Our target was an anti-sigma factor from Actinomycetes: MSVRLPAVSAYLSVLRTATAGLAARLDFTLDQIEDLRIAVDEACAMLLRHAVPGTDLLAEFELTGQEMTVRVEVNTLGVSSPNREDFAWMVLTALADDVDATSEHADHMAIVLRKRRSTARPA

We started from this antibody Fv, numbered sequentially along each chain: VH: QVQLQQSGPRLVRPSQTLSLTCAISGDSISVLFGGWSWIRQSPSRGLEWLGRTSYDYRWYNEYAVSVKSRITVNPDTSRNQFTLQLNSVTPEDTALYYCARGEGSLEYNSLAYWGQGTLVTVSS VL: QSALTQPASVSGSPGQSITISCTGTSSDVGGDGLVTWYQQHPDKAPKVLLYYVKLRASGVSSRFSGSKSGNTASLTISGLQAEDQADYHCSSLTSSGSYVFGGGTKLTVL

In silico complex, binder last:
Amino acid sequence: MSVRLPAVSAYLSVLRTATAGLAARLDFTLDQIEDLRIAVDEACAMLLRHAVPGTDLLAEFELTGQEMTVRVEVNTLGVSSPNREDFAWMVLTALADDVDATSEHADHMAIVLRKRRSTARPA
Amino acid sequence: QVQLQQSGPRLVRPSQTLSLTCAISGDSISVLFGGWSWIRQSPSRGLEWLGRTSYDYRWYNEYAVSVKSRITVNPDTSRNQFTLQLNSVTPEDTALYYCARGEGSLEYNSLAYWGQGTLVTVSS
Amino acid sequence: QSALTQPASVSGSPGQSITISCTGTSSDVGGDGLVTWYQQHPDKAPKVLLYYVKLRASGVSSRFSGSKSGNTASLTISGLQAEDQADYHCSSLTSSGSYVFGGGTKLTVL
């Protein structure tokens, strides 16, 4: 599933809803859904800081087995990788199972988040 | 490393305007999604968030309902600071005043960096 | 009258575990609002203890943990130590964009 939105913070609520709904289809716990939603918000905020005004944010969701992958990307001006020492990056690594940053070219930045459904609930 | 330094008078007369300034170092006040808040603390009310100015391609203000008719929070981008003005003060406005900065997205809005505090007394 | 409800005081002996509650509504703690916990020692500014309900700030002991269920967030301190004696505050962003604090809890270590 793909969602294309203007690259502004006003539209992030659409991604929160999509993330929660898709994670529920994989039977994620309420805690995991909240964790992934927070991670998506932080990833988008990191990207929006570098987005070219008037362009779009693209979000791609992939559901495979017991794993959800969320890829978010923006067009940038010469910034192709996030600062991995930022607080936001720390939040991503704490809440998602895997976090990666990629780029198709020098004017592009993407963040990929993966969360796997836990079969054991925390005690 | 973000640091917040407060300044302003410690004594204000009833009916006057309380004015405080918070100077920012280590980052720009115009950080996208940053939120710059004023909070006060008193024994009777505890911590009370008063208001915020924030930047999301334009400046937005949010104020606590309890003070909304009397408060103004303004950014000053040229001096990298923000101010509190609280009009028509009474002795009930006596408190320890803090400025603070949020961190992360606006939904996150934890107050991660605090000024040193300014005890303001409203008295005749 | 704070927007979020905390007990006024809690006490415990060294080595015990204690829990501090923070109760709000579906417009804050129970909704999209995320809870932050602050520790405040006398004559100091509050300092973030937990972000996002449960993520410890840098340098915060693993003895501190957080959770949320419905409209109530909880801070648990295990292995209580004398240095834990402080005021503890919760906060949340509301659905209207306001920021609200709990009334605060004084923790006394006996």

All the structures and binding outcomes here came from computation, and none was measured in an experiment.

The first mutant, L:Tyr51Leu, ranked lower than the start, which remained the running best. (H: and L: mark the antibody's heavy and light chains, and target residues have no prefix.) Leucine at this framework position still touched Phe87, but L:Tyr52 lost Phe87 and L:Leu55 lost Leu95. The tyrosine ring may have held its neighbors against this hydrophobic patch.

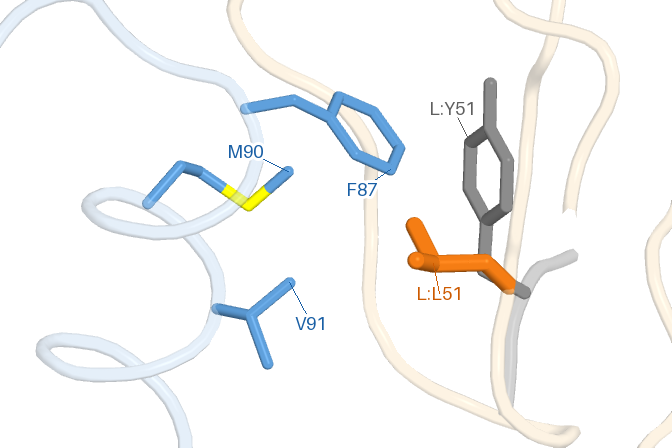
L:Tyr51Leu is shown with the old side chain gray, the new one orange, and target Phe87, Met90 and Val91 blue. Each close-up shows one of several predicted models, with close polar atoms joined by dashes; the text follows the consensus of the predictions, so the two can differ.

Pairing H:Phe33Gln with L:Leu55Phe gave a mutant that ranked far lower. H:Phe33, in CDR-H1, had rested against Ser9, Ala45 and Leu48, and L:Leu55, in CDR-L2, against Val91, Ala94 and Leu95. The mutant could not be placed reliably on the target, and either substitution could have been responsible.

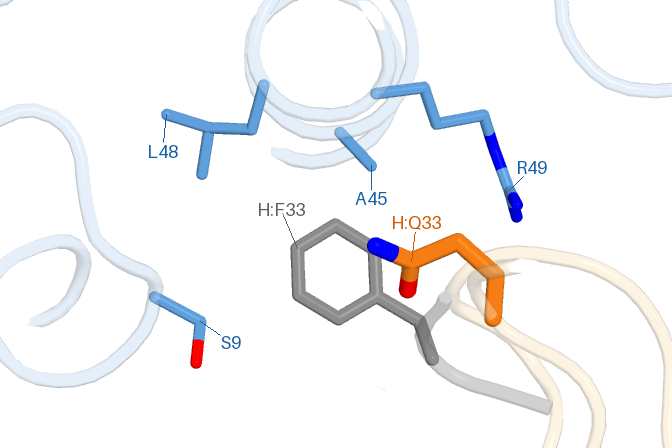
H:Phe33Gln is overlaid on the earlier pose, beside target Ser9, Ala45, Leu48 and Arg49.

Next came H:Gly35Gln with H:Ser105Thr, which ranked higher and became the running best. In CDR-H3, serine had made a backbone hydrogen bond to Glu42, whereas threonine lay against Asp41 and Glu42. Position H:35, in CDR-H1, had no lasting contact either way. Threonine's extra methyl group plausibly improved the fit, though an indirect effect of the glutamine remained possible.

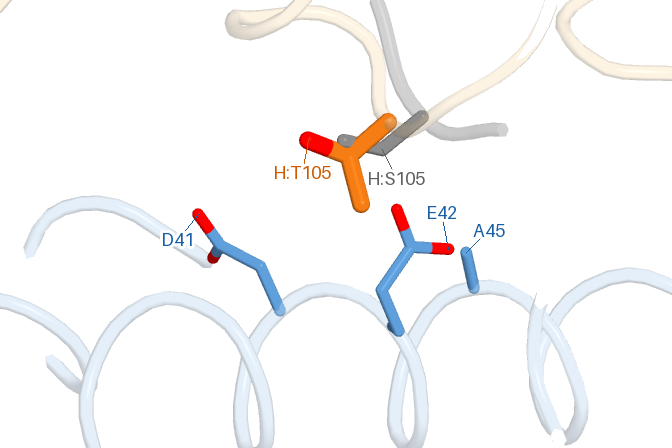
H:Ser105Thr appears with target Asp41, Glu42 and Ala45.

With H:Thr105Ser and L:Asp32Tyr, the design ranked lower than the running best. Serine hydrogen-bonded to Asp41 and regained the backbone bond to Glu42. The CDR-L1 tyrosine leaned on Glu34 and Arg37, where aspartate had only grazed Arg37, and H:Tyr108 reached Asp41. These added contacts did not explain the drop.

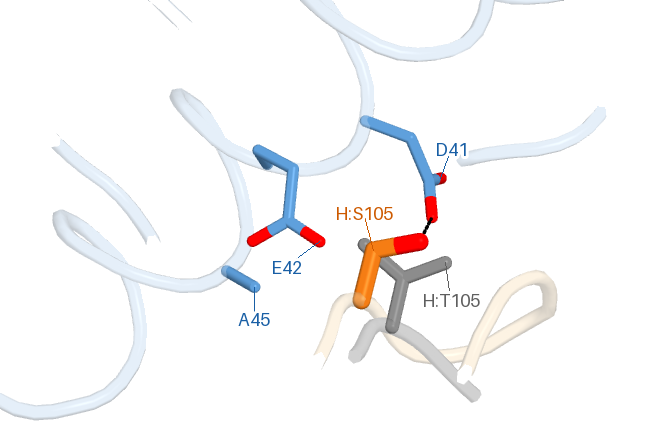
H:Thr105Ser is drawn beside target Asp41, Glu42 and Ala45.

The single substitution H:Ala112Tyr ranked higher and was carried forward. Alanine at this CDR-H3 position had made no stable contact, but tyrosine reached Phe87, one aromatic ring against another. Elsewhere, H:Leu32 met Leu48, H:Gly104 gained a backbone hydrogen bond to Arg49, and H:Thr105 bonded to Asp41, although L:Leu34 left Glu34. The new ring probably helped settle the whole loop.

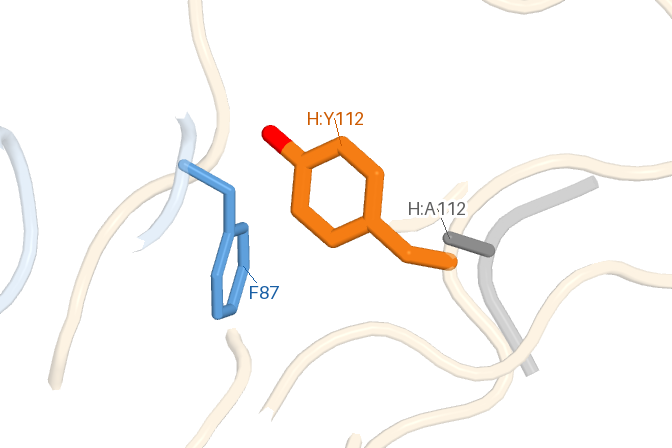
H:Ala112Tyr is shown with target Phe87.

In CDR-L2, L:Lys54Asp plus L:Leu55Ala ranked far lower, and no dependable pose emerged. The lysine had formed a salt bridge with Asp35, which aspartate would be expected to repel. Alanine offered much less surface to Val91, Ala94 and Leu95 than leucine had. Both substitutions were plausible causes.

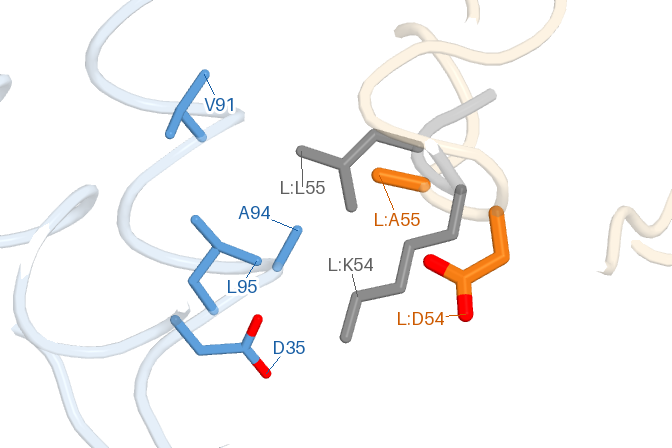
L:Lys54Asp and L:Leu55Ala appear with target Asp35, Val91, Ala94 and Leu95.

H:Trp59Phe with H:Ser110Thr ranked about level, so neither was kept. Neither aromatic residue at H:59, in CDR-H2, engaged the target. In CDR-H3, threonine just brushed Phe87 where serine had made no regular contact, while L:Leu34 slipped off Ile38.

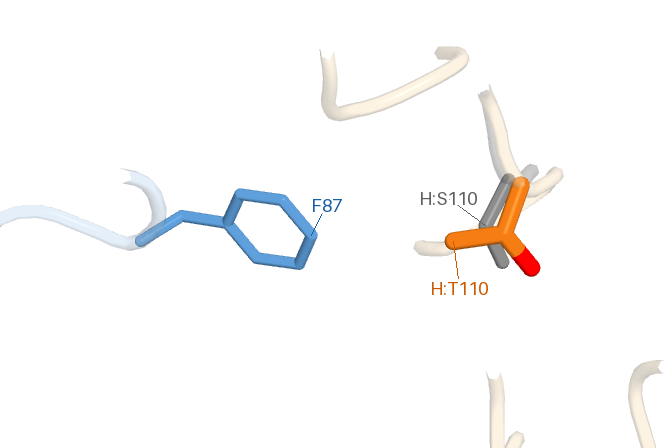
H:Ser110Thr is drawn near target Phe87.

The mutant carrying H:Leu32Asn and H:Tyr108Pro ranked far lower. In CDR-H1, leucine had lain against Leu48 and Arg49, with a backbone hydrogen bond to the latter, but asparagine bonded only to the backbone of Leu48. In CDR-H3, proline gave up the tyrosine's contacts with Arg16, Ile38 and Asp41. Arg49 exchanged H:Phe33 and H:Gly104 for H:Asp27 and H:Val31, and came near the like-charged H:Arg101, suggesting a wider disturbance.

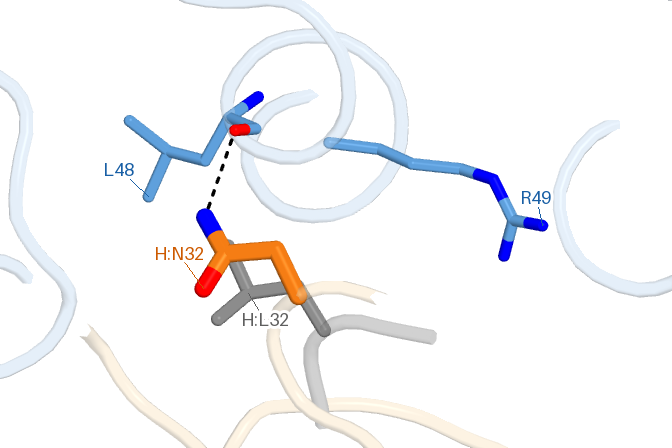
H:Leu32Asn appears beside target Leu48 and Arg49.

At the same positions, H:Leu32Asp with H:Tyr108Gly also ranked far lower. Aspartate held on to Arg49 but not Leu48, and glycine replaced none of the tyrosine's contacts. H:Leu106 gained Ser9 and Ala45, but the hydrogen bonds from H:Gly104 to Arg49 and H:Thr105 to Asp41 disappeared. Losing the tyrosine may have hurt both mutants, although both lost the leucine too.

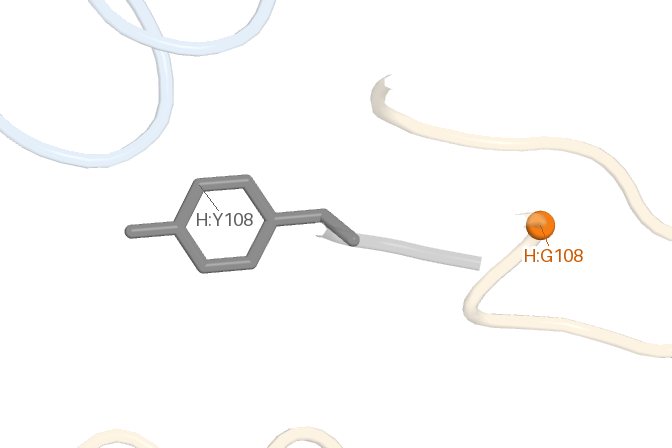
H:Tyr108Gly is shown with the old binder overlaid on the new pose and no target residue close enough to draw.

Combining H:Glu103Leu and L:Leu34Met left the ranking about unchanged, and the running best stood. Leucine in CDR-H3 touched Phe87 as glutamate had, and methionine in CDR-L1 took over the contact with Ile38.

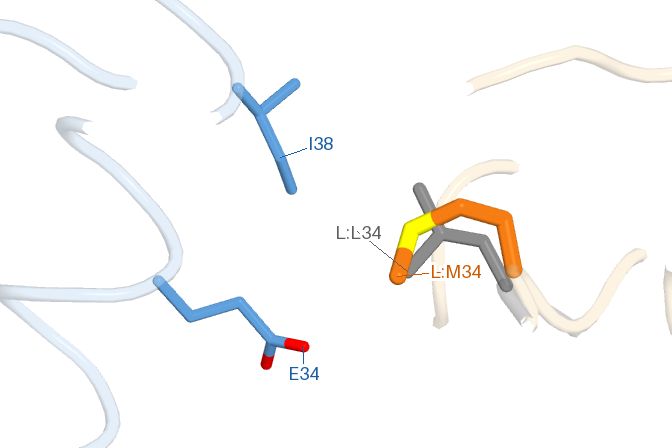
L:Leu34Met is drawn with target Glu34 and Ile38.

H:Thr105Arg together with L:Tyr52Met ranked lower. Arginine made a salt bridge with Asp41, but it also brought positive charge near Arg16, which lost its salt bridge with H:Glu107. In CDR-L2, methionine kept Ile38 and reached Leu95, but gave up Phe87, Val91 and the tyrosine's hydrogen bond to Glu42. The pose shifted, and the new contacts apparently failed to repay the losses.

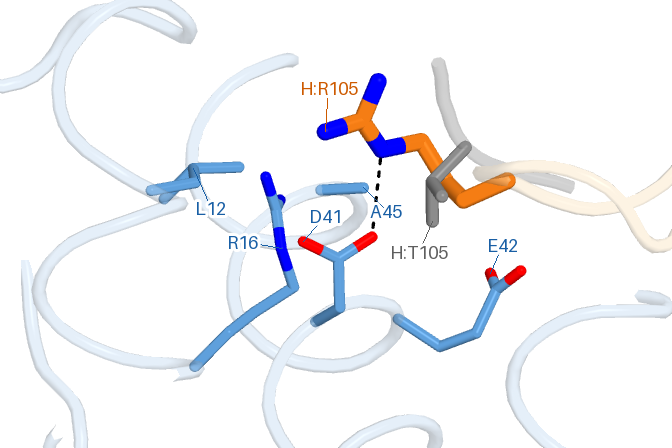
H:Thr105Arg appears among target Leu12, Arg16, Asp41, Glu42 and Ala45.

When H:Phe33Gln returned, now with L:Leu55Met, the mutant ranked far lower and had no trustworthy pose. The original residues had covered largely nonpolar patches around Leu48 and Leu95, respectively. Since methionine is a fairly mild replacement for leucine, suspicion fell on the polar glutamine, though it was never tested alone.

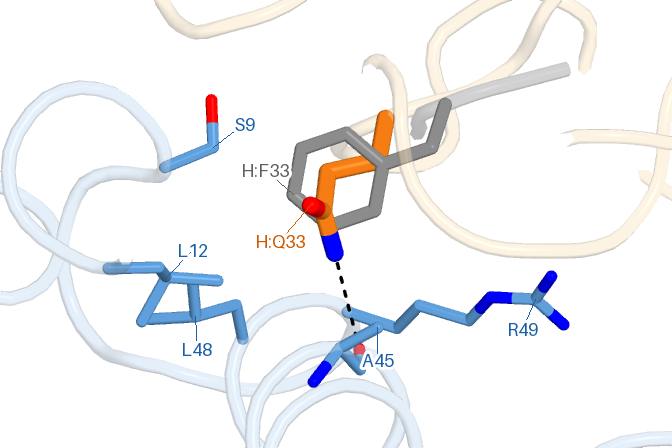
H:Phe33Gln is shown with target Ser9, Leu12, Ala45, Leu48 and Arg49.

On its own, H:Tyr112Arg ranked far lower. The contact with Phe87 vanished, as did the H:Gly104 and H:Thr105 hydrogen bonds that had arrived with the tyrosine. That reversal strengthened the idea that the ring supported the rest of CDR-H3.

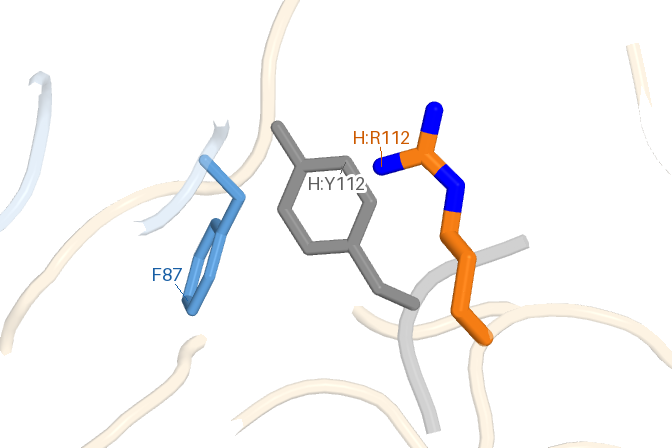
H:Tyr112Arg is drawn with target Phe87.

Two substitutions in CDR-H3, H:Glu103Val and H:Leu106Ala, ranked about even with the running best and were not kept. Valine maintained glutamate's contact with Phe87, and alanine gave up only leucine's faint touch on Ser9. Elsewhere, H:Phe33 lost Arg49, while L:Asp32 no longer sat close to the like-charged Glu34. Both positions appeared tolerant of change.

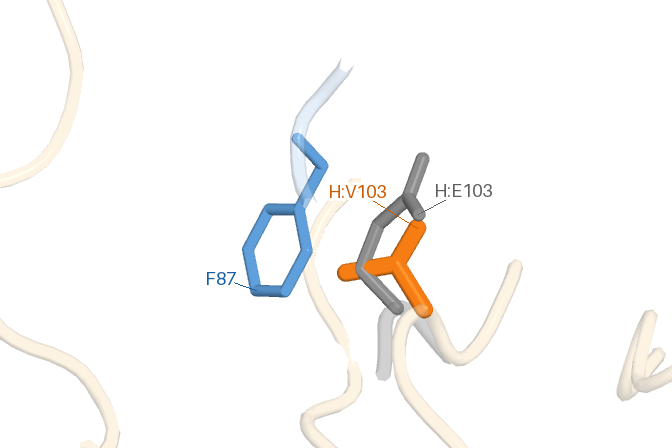
H:Glu103Val is shown beside target Phe87.

H:Thr105Ser with H:Tyr112Glu ranked far lower. Glutamate did not hold Phe87, and H:Gly104 again lost Arg49. Serine stayed against Asp41 and Glu42, but lacked threonine's contact with Ala45 and hydrogen bond to Asp41. Neither a positive nor a negative side chain seemed able to replace the ring at H:112, although here serine may have shared the blame.

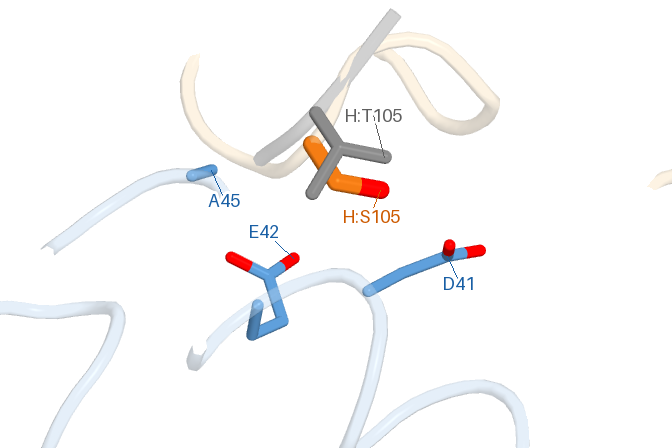
H:Thr105Ser appears with target Asp41, Glu42 and Ala45.

The mutant with H:Phe33Met and L:Gly31Val ranked lower. Phenylalanine had spanned Ser9, Ala45, Leu48 and Arg49, but methionine kept only Ala45. In CDR-L1, valine skimmed Glu34 where glycine had made no lasting contact. The missing ring was the likelier cause, suggesting that H:33 needed shape as well as hydrophobicity.

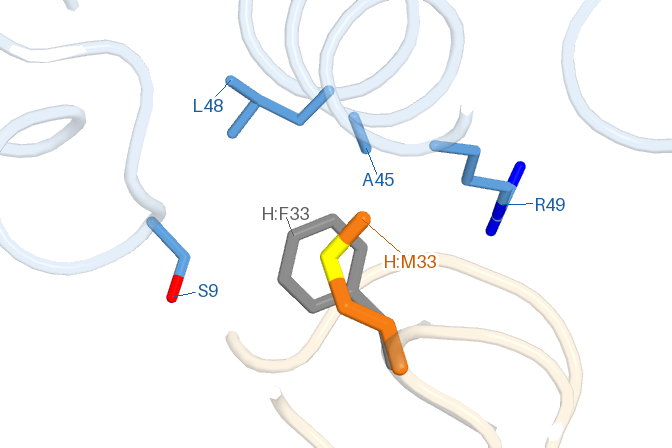
H:Phe33Met is drawn among target Ser9, Ala45, Leu48 and Arg49.

Together, H:Glu103Leu and H:Ser110Thr ranked higher and became the running best. Leucine kept glutamate's contact with Phe87, and threonine settled against the same ring, which serine had not engaged. H:Tyr108 also gained a hydrogen bond to Arg37. Each substitution had earlier appeared, with a different partner, in a mutant that ranked about level, so the two may have cooperated in enclosing Phe87.

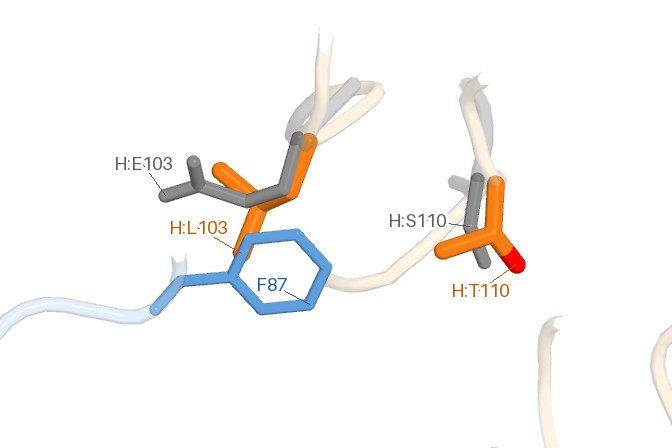
H:Glu103Leu and H:Ser110Thr are shown with target Phe87.

That mutant was the best overall. Carrying H:Gly35Gln, H:Glu103Leu, H:Ser105Thr, H:Ser110Thr and H:Ala112Tyr, with the light chain unchanged, it ranked far higher than the start and had a confidently predicted interface.

Its sequence was: VH: QVQLQQSGPRLVRPSQTLSLTCAISGDSISVLFGQWSWIRQSPSRGLEWLGRTSYDYRWYNEYAVSVKSRITVNPDTSRNQFTLQLNSVTPEDTALYYCARGLGTLEYNTLYYWGQGTLVTVSS VL: QSALTQPASVSGSPGQSITISCTGTSSDVGGDGLVTWYQQHPDKAPKVLLYYVKLRASGVSSRFSGSKSGNTASLTISGLQAEDQADYHCSSLTSSGSYVFGGGTKLTVL

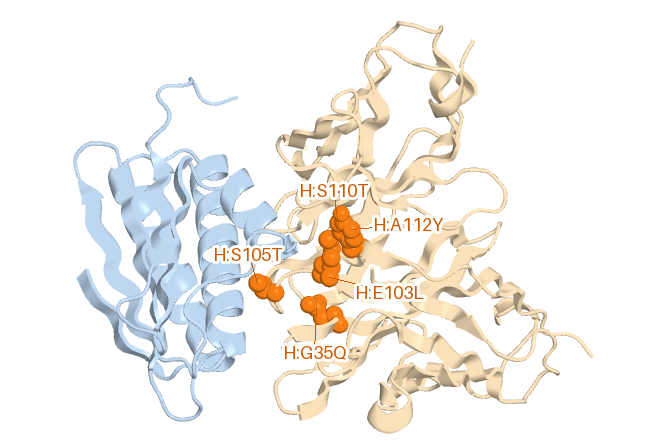
The whole final complex is shown with the target pale blue, the binder pale orange, and the side chains that differ from the start as orange spheres.

So what did this target want from a binder? The predictions favored aromatic and nonpolar surface around Phe87. Single substitutions supported tyrosine at both H:112 and L:51, and H:Leu103 and H:Thr110 helped as a pair. Along the helical face from Ile38 to Arg49, the preferred residues were leucine at H:32, phenylalanine at H:33, a compact, hydrogen-bonding threonine at H:105, and tyrosines at H:108 and L:52. CDR-L2 also did best with a positive lysine at L:54 opposite Asp35, and leucine at L:55 against Ala94 and Leu95. These latter preferences were less certain, because all came from paired substitutions.

The predictions argued against charge at H:112, and against mutants that removed the rings at H:33, H:108, L:51 or L:52, put arginine at H:105 near Arg16, or reversed the charge at L:54 while shrinking L:55.